The target is an F5/8 type C domain-containing protein from Nematostella vectensis.

Target sequence: MPAYNARLNNDKAWAAGNRQNQFLQVDFGRQAAVVKIATQGHPKWALQQWVRSYTLSSSEDGQVWRDHVAASGETVFQGNTNPNGIVTNTVSPPLEGRYVRINTKKFSNFIAMRIELYGCFTVQ

Starting binder: QSKKFQPITLQIKEPAKGESKYKVTFPDGSERIITLKANPSDADYQTLVARDANGNELPVEKL

The predicted pose of the binder on its target:
Amino acid sequence: MPAYNARLNNDKAWAAGNRQNQFLQVDFGRQAAVVKIATQGHPKWALQQWVRSYTLSSSEDGQVWRDHVAASGETVFQGNTNPNGIVTNTVSPPLEGRYVRINTKKFSNFIAMRIELYGCFTVQ
Amino acid sequence: QSKKFQPITLQIKEPAKGESKYKVTFPDGSERIITLKANPSDADYQTLVARDANGNELPVEKL
Repeated sequence: MPAYNARLNNDKAWAAGNRQNQFLQVDFGRQAAVVKIATQGHPKWALQQWVRSYTLSSSEDGQVWRDHVAASGETVFQGNTNPNGIVTNTVSPPLEGRYVRINTKKFSNFIAMRIELYGCFTVQ
Repeated sequence: QSKKFQPITLQIKEPAKGESKYKVTFPDGSERIITLKANPSDADYQTLVARDANGNELPVEKL
């Protein structure tokens, strides 16, 4: 079976379907609390790429991670279903940490997203 | 103690992969270094857009 990126070669390990356990990590540089997240898929309509579900995690040191768990016990946020729709999710209780990860789970065609995080920085 | 609400917009396109650092200047004059990192992937971020509570864009300098 040929690799996904046989023409490109140099990034086959990523393109060869290593599409699980992918994340975007944000280091805020200081303690923050995230209370809302909004997502969109890839803006180029022809690609039909978006993330359909994800989890969130946080860390104080970038090494030890805690998953966000809603009061209901739910860990999975429902994401996008099309390239351009905006899906907004409340993060309650707030996700607290200096580092946060958006851990992608299900996606369409490729892992691509536009993201807005809402929250505050902790002073002191 | 009141915490400062500071929304951050991340846009993910099909750019070069890796780590990106941005200096964001907030309305009170404070600056924050925000680092975006995708784990091993072809995806990277072309821009960081930061906005204040009213939706106005903040100065952002890619480092």

Nothing here has been tested at the bench: the structures and all effects on binding are computed predictions.

Step 1 combines K4A, I8K, L36M and A38D, and is expected to hurt binding. The variant cannot be placed on the target with confidence. In the starting design, binder Ile8 rests against target Phe28 and Phe121, and binder Leu36 against target Val26. A charged lysine probably suits that aromatic patch poorly, though any of the edits could be responsible. The starting design remains the parent.

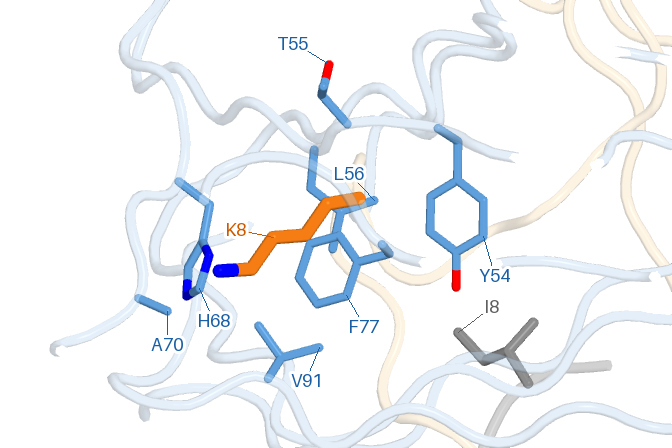
I8K overlaid on the parent's pose near target Tyr54, Leu56 and Phe77, with old side chains gray, new ones orange and target residues blue. The close-ups each come from a single predicted structure, whose polar contacts are dashed; the text counts only contacts that most of the models share.

Step 2 makes F5R, T9V, P15I and P40A, which together are predicted to boost binding greatly. On the binder's first strand, Arg5 lies against target Cys120, which phenylalanine only grazed, and Val9 meets target Tyr118, whereas threonine met Glu116. In the loops, binder Ile15 reaches target Leu24, where proline had no stable partner. Binder Ala40 touches target Ala16 and makes a backbone hydrogen bond to Trp14, plausibly because removing proline frees an amide NH. Credit cannot be divided among the edits, and all four enter the new parent.

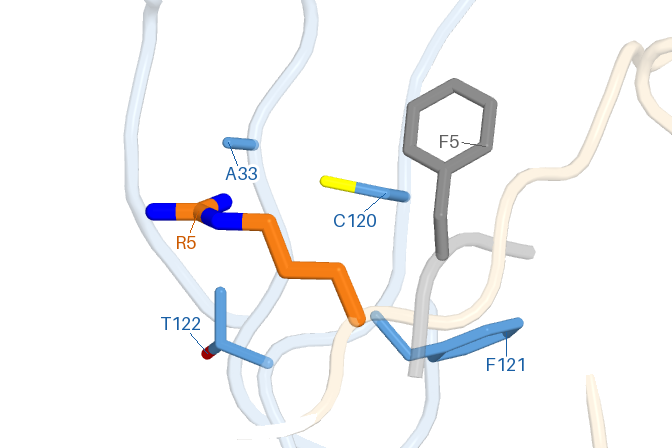
F5R beside target Ala33, Cys120, Phe121 and Thr122, with the old binder overlaid on the new pose.

Step 3, L10Y with I12L, is expected to hurt badly. Both binder positions keep their backbone bonds, to target Leu117 and Ile115 respectively. Tyr10 meets target Phe28 as leucine did, while Leu12 keeps target Leu24 but trades side-chain contact with Leu117 for Ile115. Such modest changes do not explain the drop, although these hydrophobic sites may be sensitive to size and branching. Neither edit is kept.

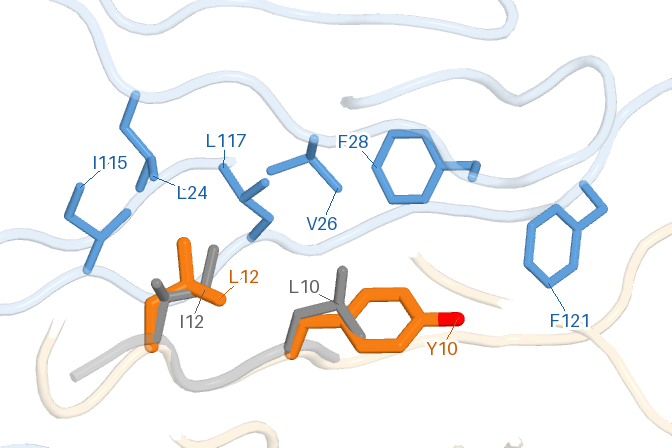
L10Y and I12L among target Leu24, Val26, Phe28, Ile115, Leu117 and Phe121.

Step 4 tries Q11E alone, and it is predicted to diminish binding. Binder Gln11 sits against target Glu116. Glutamate preserves that contact but brings negative charges together, so repulsion is a possible cost in this parent, which stays unchanged.

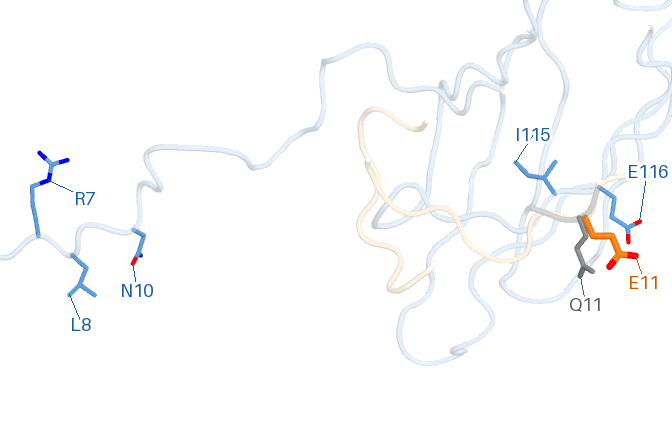
Q11E near target Arg7, Ile115 and Glu116.

In step 5, Q6F and N39Y are predicted to diminish binding sharply. Binder Asn39 nestles against target Gln22 and Phe23 and hydrogen-bonds to the backbone of Asn21 and Phe23. Tyrosine loses these bonds and merely brushes the surface, suggesting that a compact amide fits this loop better. Binder Phe6 keeps its backbone bond to target Phe121 but loses glutamine's side-chain contact there. The effects cannot be separated, and both edits are dropped.

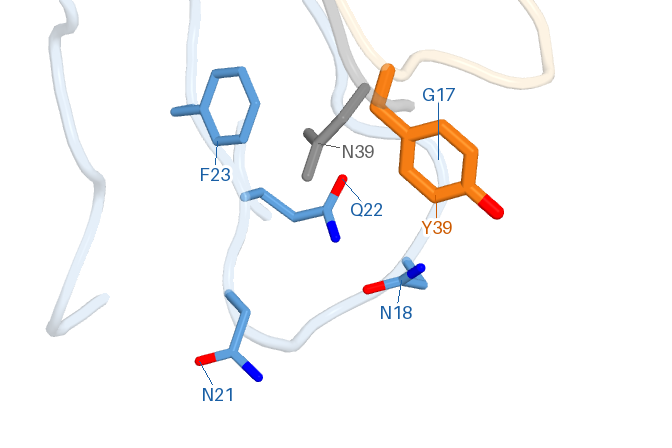
N39Y beside target Asn18, Asn21, Gln22 and Phe23.

Step 6 is the single edit R32Y, which is expected to help. Arg32, on the binder's third strand, touches target Phe121 but also crowds the positively charged target Arg30. Tyrosine keeps both contacts and adds target Val123, while nearby binder Ile34 settles onto target Phe28. The likely benefit is a neutral ring that covers the same surface without repulsion. This variant becomes the parent.

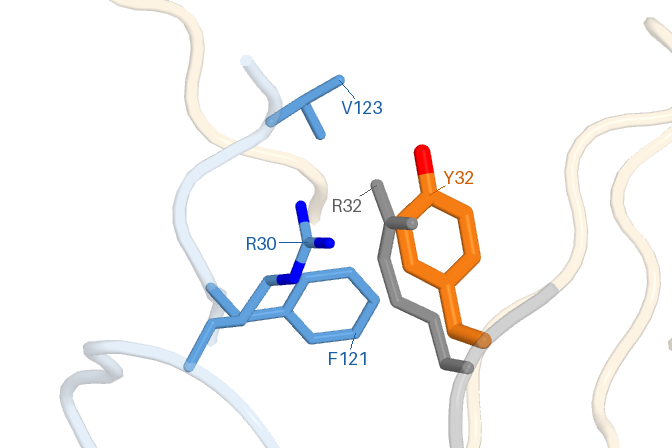
R32Y with target Arg30, Phe121 and Val123.

Step 7 brings I12E, I33L, E57K and E61P, and is expected to hurt severely. No reliable pose emerges. In the parent, binder positions 33, 57 and 61 have little or no target contact, whereas binder Ile12 leans on target Leu24. A carboxylate at that nonpolar site is the leading suspect, but it is not tested alone. The parent stands.

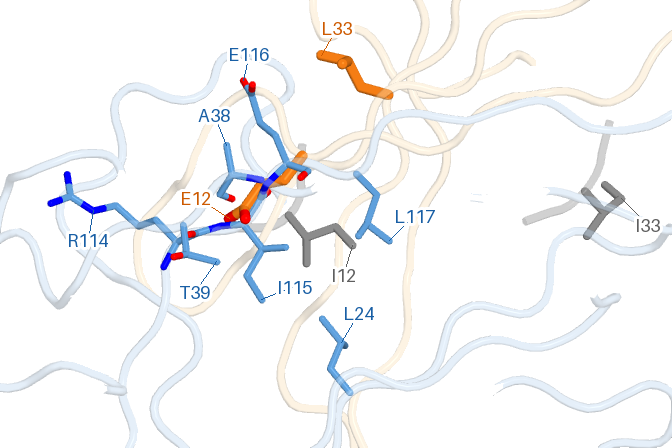
I12E and I33L overlaid on the parent's pose near target Leu24, Arg114, Ile115 and Leu117.

For step 8, the edits K3M, Q6M, L36F and S41A are predicted to diminish binding greatly. Some contacts grow: binder Met3 adds target Cys120, and binder Phe36 adds target Leu24, while binder Ala41 remains peripheral. But the binder shifts. Its residue 6 now bonds to the backbone of target Gly119 instead of Phe121, and the backbone bonds from binder Lys4 to target Val123 and binder Ile8 to target Gly119 disappear. Extra hydrophobic contact apparently cannot repay this slip in strand register, and the edits are set aside.

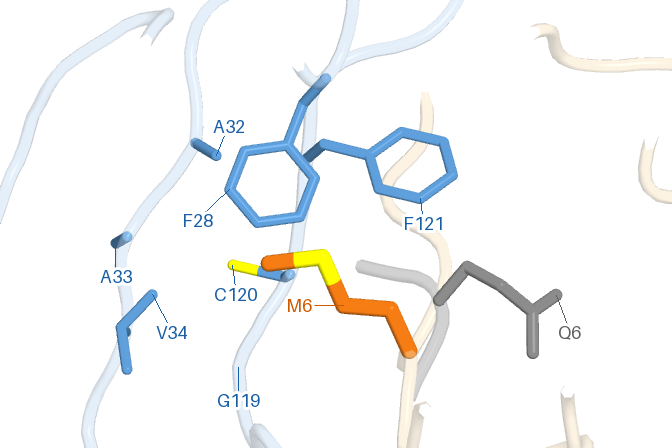
Q6M near target Phe28, Gly119, Cys120 and Phe121, with the old binder overlaid on the new pose.

I34A, alone in step 9, is expected to hurt a great deal. Binder Ile34 covers target Phe28, while alanine only skims target Asp27. Binder Lys4 and Gln6 also lose contacts at target Phe121 and Val123. The branched side chain seems to fill a hydrophobic space and steady the neighboring strand, so Ile34 stays.

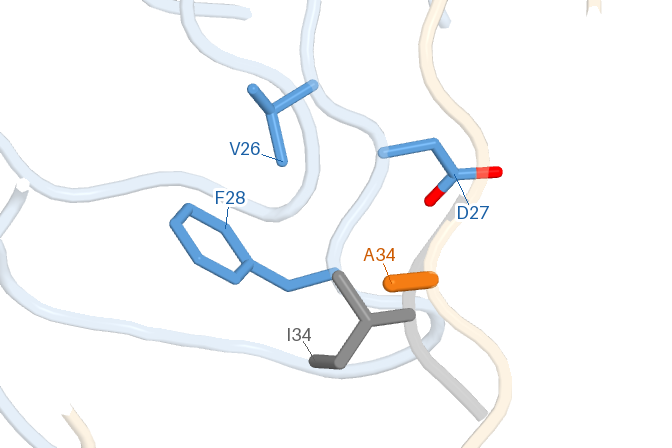
I34A beside target Val26, Asp27 and Phe28.

Step 10 makes R5K and is predicted to leave binding about the same. Binder Lys5 lies against target Cys120 just as arginine does, suggesting that either long, basic side chain serves. The parent keeps Arg5.

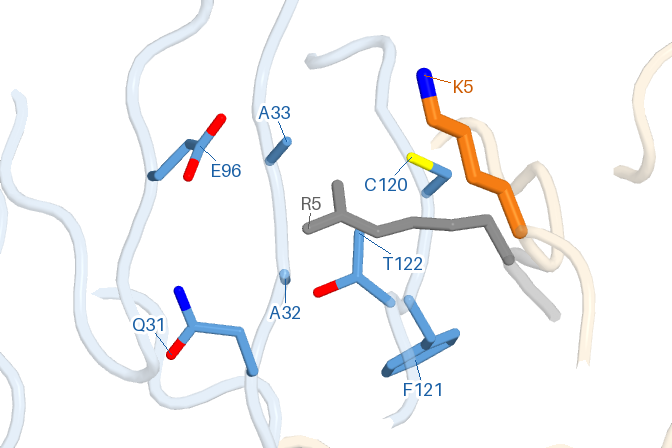
R5K near target Glu96, Cys120, Phe121 and Thr122.

With L10V, Q11E, L36N and Y45W, step 11 is predicted to diminish binding steeply. Binder Val10 keeps its backbone bond but falls short of target Phe28, which binder Ile34 also loses. The polar binder Asn36 scarcely reaches target Val26, where leucine fitted. Binder Glu11 again faces target Glu116, and binder Trp45 gives up tyrosine's faint contact with target Lys12. Thinner hydrophobic packing is a reasonable explanation, and none of the edits is retained.

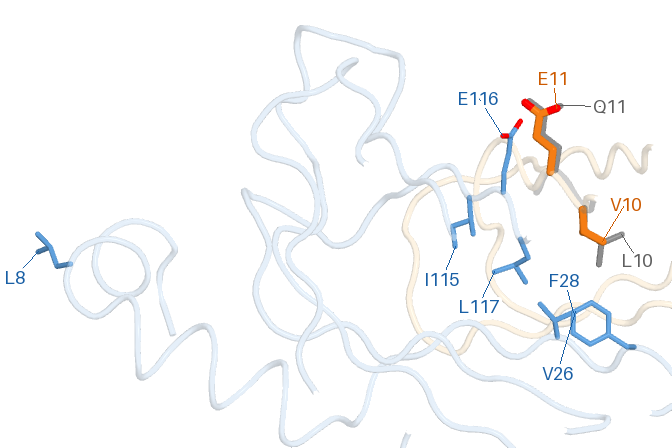
L10V and Q11E near target Val26, Phe28, Glu116 and Leu117.

Step 12, E61M, is expected neither to help nor to hurt. Position 61, on the binder's fifth strand, has no lasting target contact with either side chain. Elsewhere, binder Ser41 gains a backbone bond to target Ala15 while binder Asn39 loses its bonds to target Phe23, so those bonds can evidently be traded. The parent is unchanged.

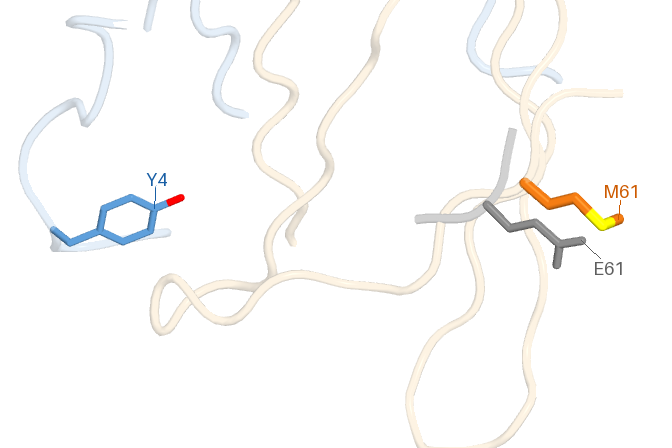
E61M with target Tyr4.

Step 13 pairs I15L with I34K, and a large loss of binding is predicted. The variant has no dependable pose. In the parent, binder Ile15 touches target Trp14 and Leu24, and binder Ile34 touches target Phe28. Given the alanine result, lysine's charge at position 34 is the likelier problem, though Leu15 may contribute. Both isoleucines stay.

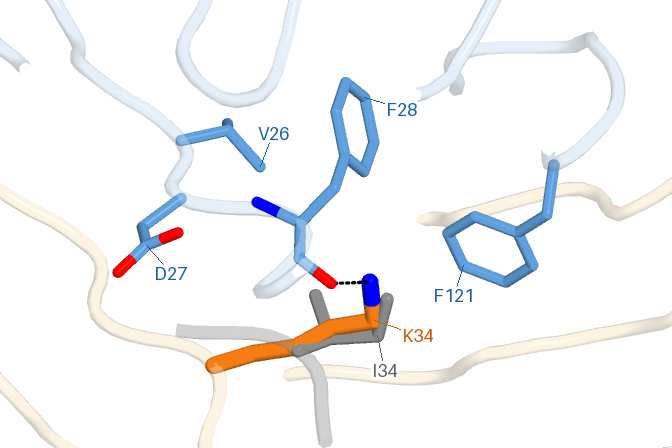
I34K near target Val26, Asp27, Phe28 and Phe121.

K4H and P7M, in step 14, make little predicted difference to binding. Binder His4 loses lysine's backbone bond to target Val123, while binder Met7 lies more fully against target Gly119 and Cys120 than proline did. The changes may offset each other or may both be minor. Neither is carried forward.

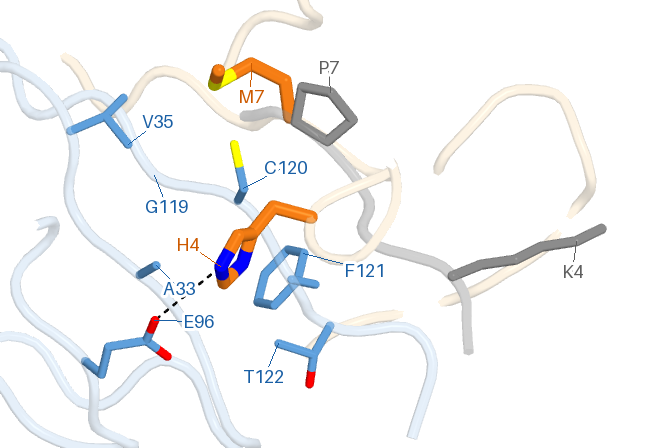
K4H and P7M near target Gly119, Cys120, Phe121 and Thr122.

Step 15 introduces I8T, E14R, L36I and A40N, a set expected to hurt heavily. Binder Thr8 keeps isoleucine's contacts with target Gly119 and Phe121, though with a more polar side chain. Binder Arg14 leaves target Lys12, whose charge glutamate complemented, and bonds to target His42. Binder Ile36 moves from target Val26 to Leu24, and binder Asn40 loses alanine's hold on target Trp14 and Ala16. The damage may be spread across these sites, and the parent is retained.

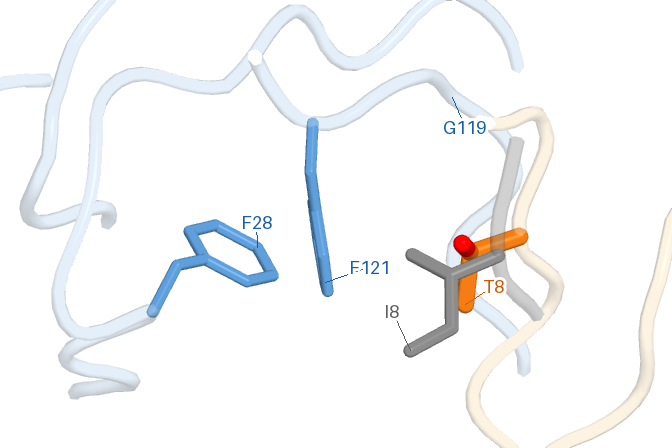
I8T with target Phe28, Gly119 and Phe121.

In step 16, Q6H and D42Y are predicted to leave binding essentially level. Binder His6 loses side-chain contact with target Phe121 and Val123 but keeps its backbone bond to Phe121. Binder Tyr42 bonds to the backbone of target Ala15 and rests against it, as aspartate did. The backbone seems to do much of the work at both positions. The edits are not adopted.

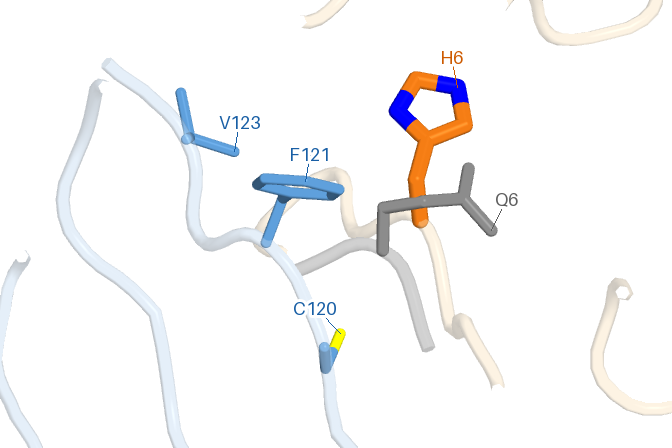
Q6H beside target Cys120, Phe121 and Val123.

Step 17 combines P7Q with Q11E and is expected to help. Binder Gln7, like proline, only grazes target Gly119 and Cys120, and binder Glu11 still sits near the like-charged target Glu116. Binder Arg5 gains contact with target Phe121, but the contacts do not really explain the improvement. Because Q11E alone was unfavorable in an earlier parent, relief of proline's constraint on the strand is a plausible but unproven cause. Both edits are kept.

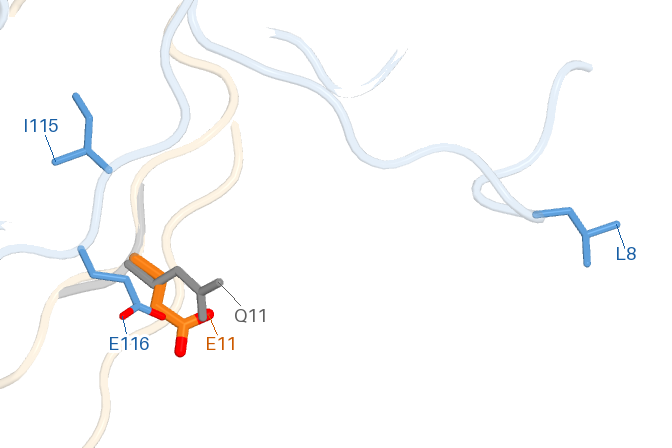
Q11E near target Leu8, Ile115 and Glu116.

The best design overall carries F5R, P7Q, T9V, Q11E, P15I, R32Y and P40A. It has a confidently modelled interface and is predicted to bind far better than the start.

Final binder: QSKKRQQIVLEIKEIAKGESKYKVTFPDGSEYIITLKANASDADYQTLVARDANGNELPVEKL

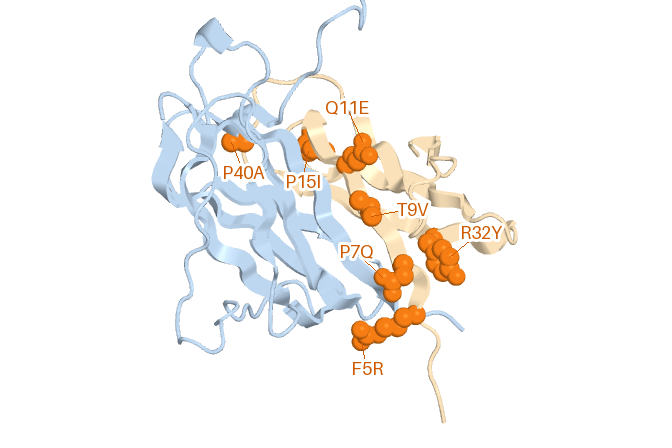
The final complex, with the target pale blue, the binder pale orange and side chains that differ from the start as orange spheres.

The predictions favor a binder that pairs with two target strands and holds its register. Binder residues 4, 6, 8, 10 and 12 bond to the backbone of target Val123, Phe121, Gly119, Leu117 and Ile115, while binder residues 35, 37 and 39 follow target Asp27, Gln25 and Phe23.

Between these strands, they favor well-fitted aliphatic side chains: binder Ile8 on target Phe121, Leu10 and Ile34 on target Phe28, Leu36 on target Val26, and Ile12 and Ile15 on target Leu24. Ile34 has the most direct support, since the others change only in combination.

Around that core, the favored binder has a neutral aromatic at position 32 beside target Arg30, a compact amide at 39 and alanine at 40. Position 5 accepts either arginine or lysine, and in the final model Arg5 forms a salt bridge with target Glu96. Binder Lys13 and Glu14 likewise complement target Asp11 and Lys12. Binder positions 7, 42 and 61 appear tolerant, and Glu11 is better seen as tolerated alongside Gln7 than as an asset.

The predictions argue against charged, polar or undersized residues in the hydrophobic core, a positive charge beside target Arg30, and added bulk that comes at the price of strand pairing.